Designing a nanobody against ComFB

The target is the competence protein ComFB from a Gemmatimonadota bacterium, possibly just one domain of it.

Target sequence: MDRRIPRRALHGHHGLDLHGRPARAGAGEGEGGGARRRGVTNVTFEVVQREYAKLRPQLPRFCGCETCRGDVLVFALNRLAPNYVSTPQGEVLVELRLDSDQEKAKLDVALLEGFRKVGLAPRCGARPVQLM

The site is mostly helical. It includes the hydrophobic Val109 and Leu112, the charged Glu113 and Arg116, a patch around Gln58, and the tail ending in Leu131 and Met132.

The binder is a nanobody, numbered sequentially along its chain.

Starting sequence: QVQLQESGGGLVQAGGSLRLSCVASGRSIENMLNVWFRQAPGKERKFVAAIDGGGPMYAESVKGRFTISRDNAKNTVHLQMNSLKPEDTAVYYCHSYDSSSNKHYWGKGTQVTVSS

Computed backbone of the complex, before any changes:
């Protein structure tokens, strides 16, 4: 790939509009985090991460390192429906639906099974536990 | 396809014990993840204990006081609750999750009230 892009473009411009200014990703650039700035967010992923953080302290014998956390999240996410949204209104509606008692319990159950499976055979080499 | 019915709730003094039961009908729950949740008034529903083929799991707040068990012959899950405290006051819900079909089943709940 040719890296002879002008120095101004290298320091301040990654892609250009008609006036040589940086092109922006997505309509929601002022909203903060990188995923929202692309205009598409998986709300299930956001909520599952929050539920992991609530459950993890309840299971102190679980390893809890980043490898084990990632494996639990992957386990749970692959058993949960994704909820992709492209608007702030869509994000709010999905957040409200996933905040119901039954939906939240589905997230917790997928995570608990993940904690079980990962805890029995941690890839990081930690001592296996049954999380008693 | 699976129906769950809890029993064994009631009023008990602090320090006392209760045994909850969750009887399942329709299908065996032997290969499912079986979970007790509880919900105090005005609070969100919280994990209490769970059991599957790998054994039990407990929330830290109940570890050492509560024991979850499963009787596969009677298709029943139990929660033995000892050393009860007023903060254990809640509606207790039984839940079964079949990961092979990704289906969730709920009981209607049983009230546990612990007085001081």
């Amino acid at each position: 790939m040719d890296r002879r892009i002008p120095r101004r473009a290298l320091h301040g411009h990654h892609g250009l509009d008609l006036h040589g200014r940086p092109a922006r990703a997505g309509a929601g650039e002022g909203e903060g985090g990188g995923a929202r700035r692309r205009g598409v967010t998986n709300v299930t992923f956001e909520v599952v991460q929050r539920e992991y953080a609530k459950l993890r302290p309840q299971l102190p014998r679980f390893c809890g390192c980043e490898t084990c956390r990632g494996d639990v999240l992957v386990f749970a996410l692959n058993r949960l429906a994704p909820n992709y949204v492209s608007t702030p209104q869509g994000e709010v509606l999905v957040e409200l639906r996933l905040d119901s008692d039954q939906e939240k319990a589905k997230l917790d159950v997928a995570l608990l099974e993940g904690f079980r499976k990962v805890g029995l055979a941690p890839r990081c080499g930690a001592r296996p536990v049954q999380l008693m | 396809q699976v129906q769950l019915q809890e029993s064994g709730g009631g009023l008990v003094q602090a320090g006392g014990s209760l045994r909850l039961s969750c009887v399942a009908s329709g299908r065996s729950i032997e290969n499912m993840l079986n979970v007790w949740f509880r919900q105090a008034p005005g609070k969100e529903r919280k994990f209490v204990a769970a059991i599957d083929g790998g054994g039990p799991m407990y929330a830290e707040s109940v570890k050492g006081r509560f024991t979850i068990s499963r009787d596969n012959a009677k298709n029943t899950v139990h929660l033995q609750m000892n050393s009860l405290k007023p903060e254990d006051t809640a509606v207790y819900y039984c839940h079964s999750y079949d990961s092979s079909s990704n289906k969730h089943y709920w009981g209607k709940g049983t009230q546990v009230t612990v007085s001081s």

All structures and outcomes here are computational predictions, judged at the interface, and none is measured. Each candidate is compared with the reference, the best design so far. Swapped residues belong to the binder, and the residues they touch belong to the target.

1. The first candidate has phenylalanine in place of Leu33, which lies against Val109 and Glu113 from CDR1, and leucine in place of Tyr58, a CDR2 residue grazing the Gln58 patch and tail. Predicted affinity increases, and this becomes the reference. Phe33 also reaches Leu112, while Leu58 settles against Met132. Either hydrophobic contact could account for the gain.

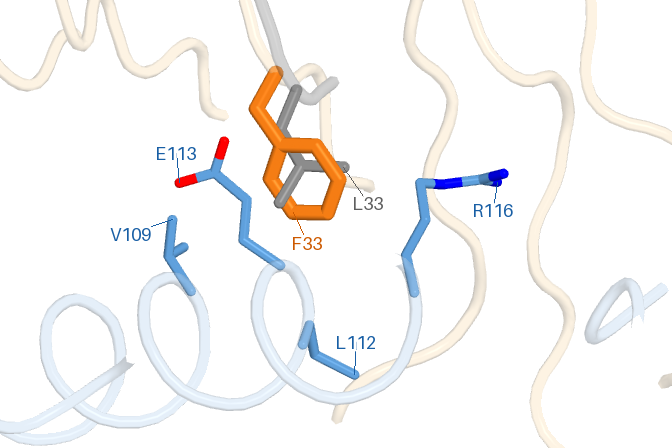
Phenylalanine in place of Leu33 near target Val109, Leu112, Glu113 and Arg116, with the old side chain gray, the new one orange and the target blue. Only one of the repeated predictions is pictured each time, with dashes for its possible hydrogen bonds; only those that persist from model to model count as bonds in the text.

2. Arginine goes in place of Phe33, which covers Val109, Leu112 and Glu113, and leucine in place of CDR3's Tyr97, which touches Val109. The candidate ranks far worse, with no reliable pose. A charge beside that hydrophobic pair is a plausible cause, though the swaps are not separated.

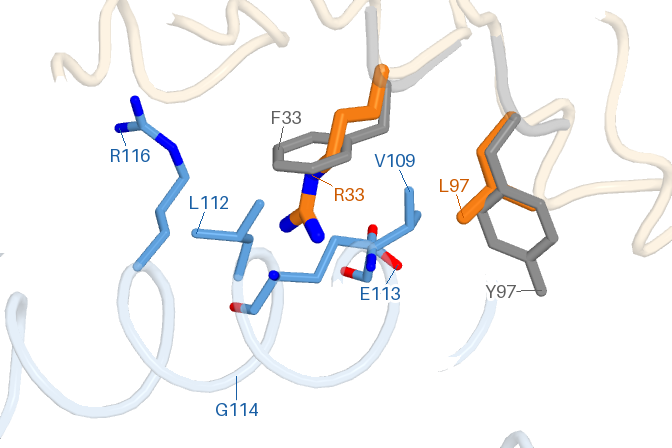
Arginine at 33 and leucine at 97, laid onto the earlier pose near target Val109, Leu112 and Glu113.

3. Arginine is tried in place of Val35, which skims Val109 and Leu112, leucine in place of Met57, which contacts Leu59, Leu112, Arg116 and Leu131, and glutamine in place of Ala59, next to Gln58. Predicted affinity decreases sharply, and no convincing complex emerges. Arginine may be too large and polar for its position, but any of the three could be responsible.

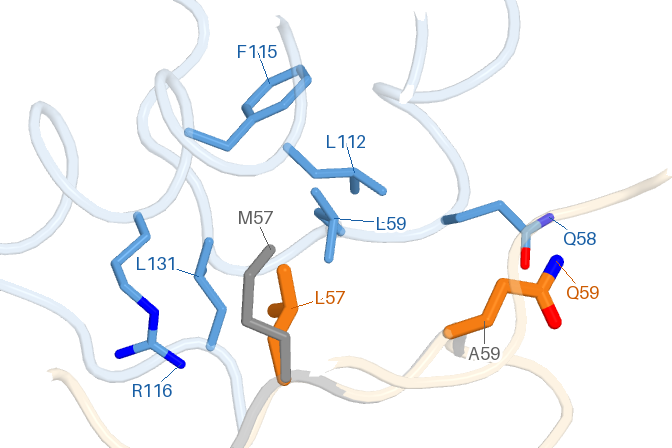
Leucine at 57 and glutamine at 59, laid onto the earlier pose near target Gln58, Leu59, Leu112 and Arg116.

4. This candidate carries threonine in place of Asn34, which has no lasting contact, and tyrosine in place of CDR2's Gly54, whose backbone hydrogen-bonds to Arg116. It ranks better, and both swaps carry forward. Tyr54 lies against Arg116, Lys117 and Leu120, where a ring suits the long, partly nonpolar side chains. This is the likelier source of the gain, since Thr34 still makes no steady contact.

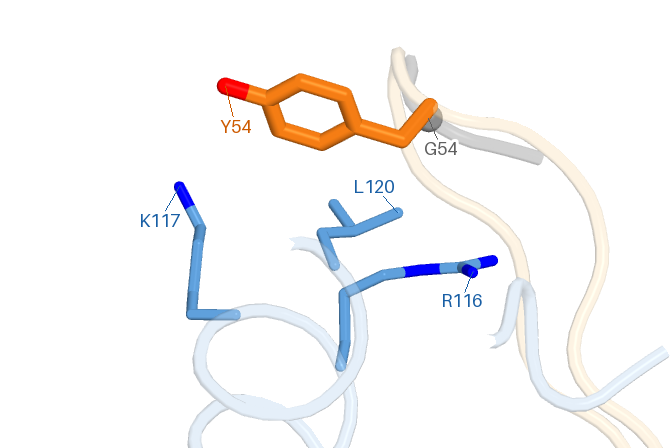
Tyrosine in place of Gly54, with target Arg116, Lys117 and Leu120.

5. Here asparagine stands in place of Gly55, whose backbone bonds to Arg116, asparagine in place of Tyr97, on Val109, and methionine in place of Asn102, which brushes Arg79. The result ranks far worse. Asn55 adds a hydrogen bond to Arg116, Asn97 bonds to Glu113, and Met102 rests on Arg79. However, binder Tyr54 leaves Arg116 and Leu120, and binder Pro56 loses its bond to Arg116. The new bonds apparently cannot pay for a disturbed CDR2.

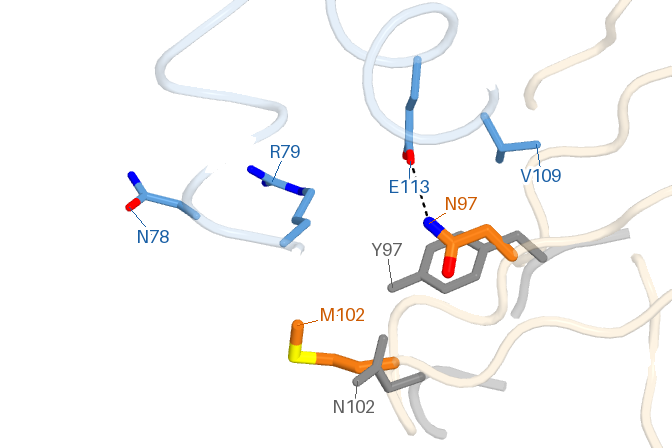
Asparagine at 97 and methionine at 102, with target Asn78, Arg79, Val109 and Glu113.

6. Tryptophan goes in place of both Met57, which sits among Leu59, Leu112, Arg116 and Leu131, and Leu58, which touches Met132 and pairs backbones with Leu131. Asparagine goes in place of Tyr97, on Val109. Predicted affinity decreases. Both tryptophans lose Leu131, Asn97 trades Val109 for a hydrogen bond to Glu113, and binder Tyr54 slips off Arg116. Crowding in CDR2 and lost hydrophobic cover may both contribute.

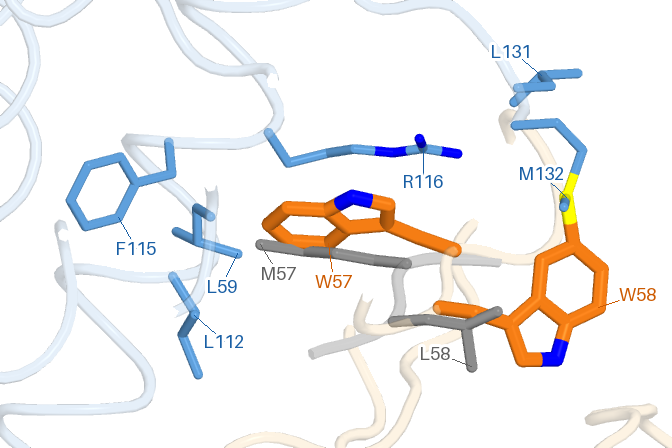
Tryptophans at 57 and 58, with target Leu59, Leu112, Arg116, Leu131 and Met132.

7. The swaps are phenylalanine in place of Met32, which has no regular contact, leucine in place of Phe33, on Val109, Leu112 and Glu113, and leucine in place of Tyr97, on Val109. The candidate ranks better and becomes the reference. Phe32 stays out of contact, Leu33 keeps Leu112 and Glu113, and Leu97 keeps Val109. CDR2 contacts shift, with the backbone of binder Tyr54 now bonding to Gln130, but no single contact explains the gain. Leu97 is evidently tolerated, which points to arginine as the trouble in candidate 2.

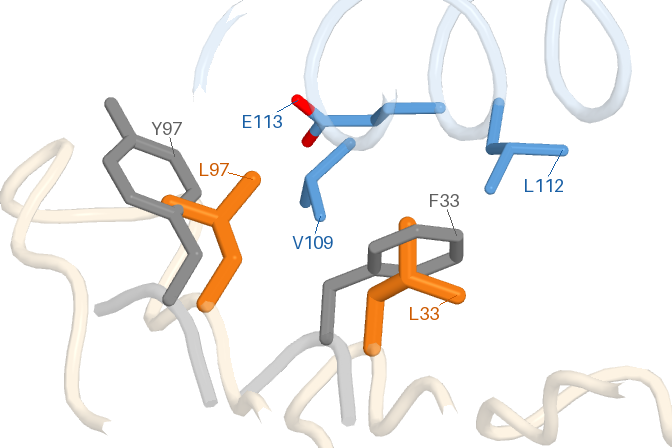
Leucines at 33 and 97, with target Val109, Leu112 and Glu113.

8. Methionine is put in place of Leu33, which touches Leu112 and Glu113, and phenylalanine in place of Leu97, on Val109. Predicted affinity holds about level, and the reference stays. Met33 keeps the same partners and Phe97 adds Glu113, while binder Val35 and Phe37 lose Val109. Both positions seem to accept several hydrophobic shapes.

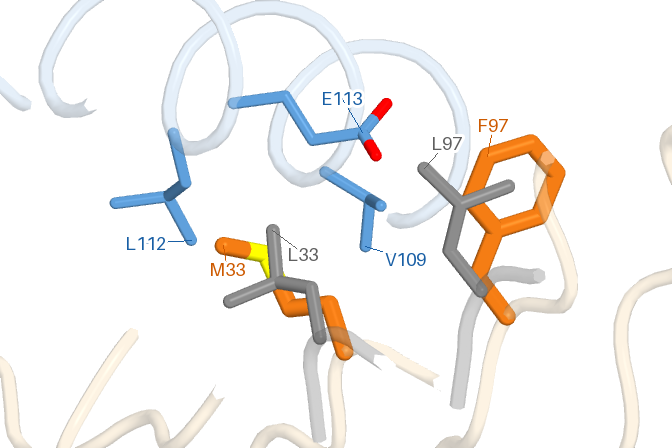
Methionine at 33 and phenylalanine at 97, with target Val109, Leu112 and Glu113.

9. Next come serine in place of Met57, now against Leu112, Arg116 and Met132, and histidine in place of Asn102, which bonds to the backbone of Arg79. This ranks far worse. Ser57 hydrogen-bonds to Arg116 and the Leu131 backbone but gives up Leu112, His102 touches Arg79 without the bond, and binder Tyr54 loses Arg116. Serine probably leaves empty a hydrophobic space that methionine fills, though histidine may share the blame.

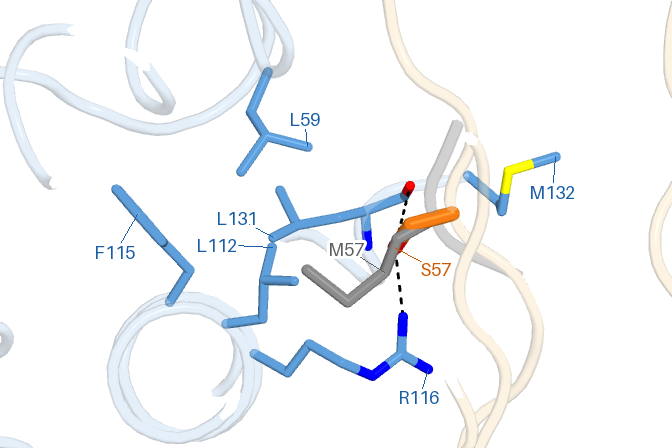
Serine in place of Met57, with target Leu112, Phe115, Arg116, Leu131 and Met132.

10. The candidate has phenylalanine in place of Leu33, on Leu112 and Glu113, and asparagine in place of CDR2's Asp52, which forms a salt bridge with Arg116. There is a large decrease in predicted affinity. Phe33 adds Val109, but neutral Asn52 hardly reaches Arg116, and the Tyr54 ring of the binder leaves it too. Since earlier references carry Phe33, the lost salt bridge is the likelier cause.

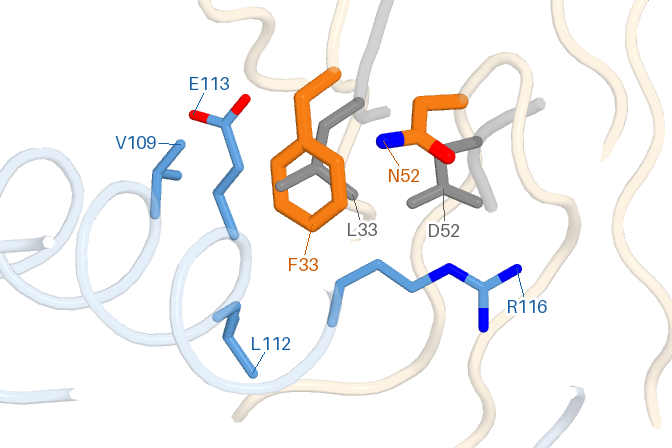
Phenylalanine at 33 and asparagine at 52, with target Val109, Leu112, Glu113 and Arg116.

11. Methionine again goes in place of Leu33, beside Leu112 and Glu113, now with tyrosine in place of Leu97, on Val109. The ranking is essentially unchanged, so neither is kept. Met33 preserves its contacts, and Tyr97 spans Val109 and Glu113. Compared with candidate 8, the added hydroxyl seems to matter little.

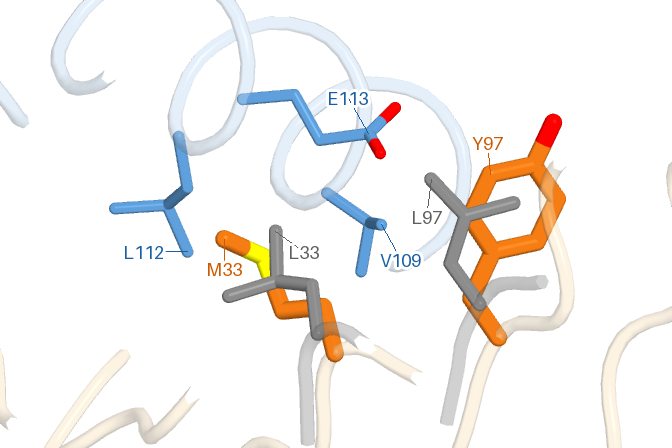
Methionine at 33 and tyrosine at 97, with target Val109, Leu112 and Glu113.

12. Aspartate is tried in place of Gly55, with its backbone bond to Arg116, and tyrosine in place of CDR3's His104, which rests on Lys106 and Val109. The candidate ranks far worse and has no dependable pose, so contacts cannot explain it. The loop may need glycine's backbone freedom, or tyrosine may crowd the helix.

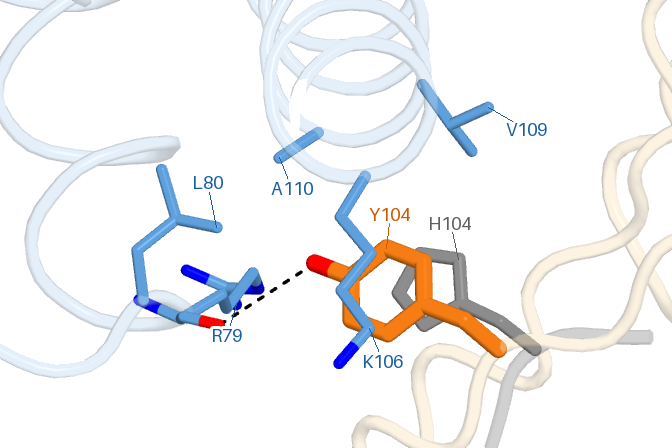
Tyrosine in place of His104, with target Arg79, Lys106, Val109 and Ala110.

13. This one has tyrosine in place of Leu58, now only grazing Gln58, Leu59 and Met132, and glutamate in place of Lys103, which has no steady partner. Predicted affinity barely moves, and the reference stands. Tyr58 grazes the same residues and Glu103 finds no partner, suggesting that both positions are peripheral.

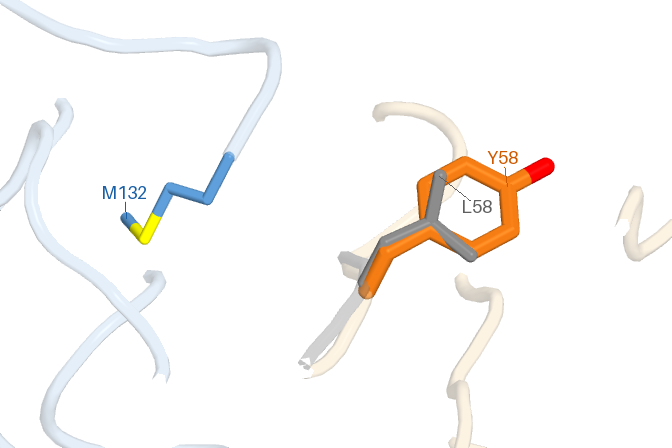
Tyrosine in place of Leu58, with target Met132.

14. Leucine goes in place of Val35, which contacts Val109 and Leu112, and glutamate in place of Asp52, the salt-bridge partner of Arg116. Predicted affinity decreases steeply, with no trustworthy pose. Each swap keeps the chemistry but adds a carbon, so at least one position probably has little room to spare.

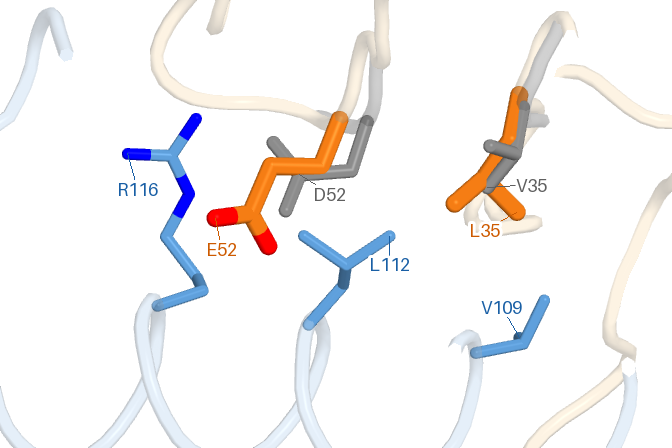
Leucine at 35 and glutamate at 52, laid onto the earlier pose near target Val109, Leu112 and Arg116.

15. Lysine stands in place of Leu33, on Leu112 and Glu113, and serine in place of Gly55, backbone-bonded to Arg116. The candidate ranks far worse. Lys33 forms a salt bridge with Glu113 but abandons Leu112, while Ser55 keeps the backbone bond. Binder Phe37 loses Val109, and binder Gln39 loses its bond to Asp101. The ion pair may be a poor exchange for hydrophobic contact, or the missing glycine may be the problem.

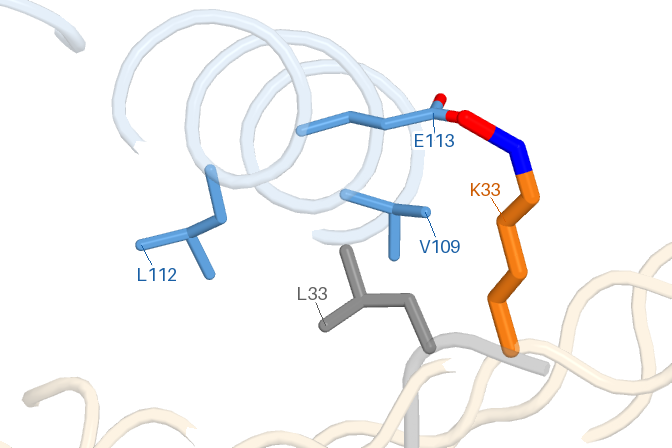
Lysine in place of Leu33, with target Val109, Leu112 and Glu113.

The best design overall is candidate 7, which ranks far better than the start and has a confidently predicted interface. It differs from the start at Phe32, Thr34, Tyr54, Leu58 and Leu97.

Final sequence: QVQLQESGGGLVQAGGSLRLSCVASGRSIENFLTVWFRQAPGKERKFVAAIDGYGPMLAESVKGRFTISRDNAKNTVHLQMNSLKPEDTAVYYCHSLDSSSNKHYWGKGTQVTVSS

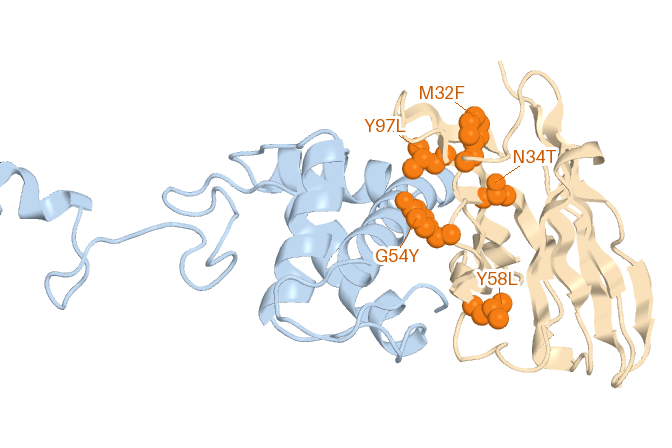
The final complex, with the target pale blue, the binder pale orange and the side chains that differ from the start as orange spheres.

The predictions favor nonpolar cover for target Val109 and Leu112, supplied by binder Leu33, Val35, Phe37, Phe47, Met57 and Leu97. Leucine, methionine or phenylalanine can serve at binder position 33, and leucine, phenylalanine or tyrosine at 97. Around target Arg116, they favor aspartate at binder position 52, tyrosine at 54, glycine at 55 and methionine at 57. Untested framework contacts complete the interface: binder Glu44 pairs with Lys54 and Lys104, Gln39 bonds to Asp101, and Glu60 bonds to Gln58.

The modelled results argue against a positive charge at binder position 33, asparagine at 97, larger side chains at 35, and replacing binder Asp52, Gly55, Met57 or Asn102. These swaps always come in combinations, so individual blame remains an inference. Across the series, candidates that gain a hydrogen bond or salt bridge from a new side chain while giving up close packing rank worse.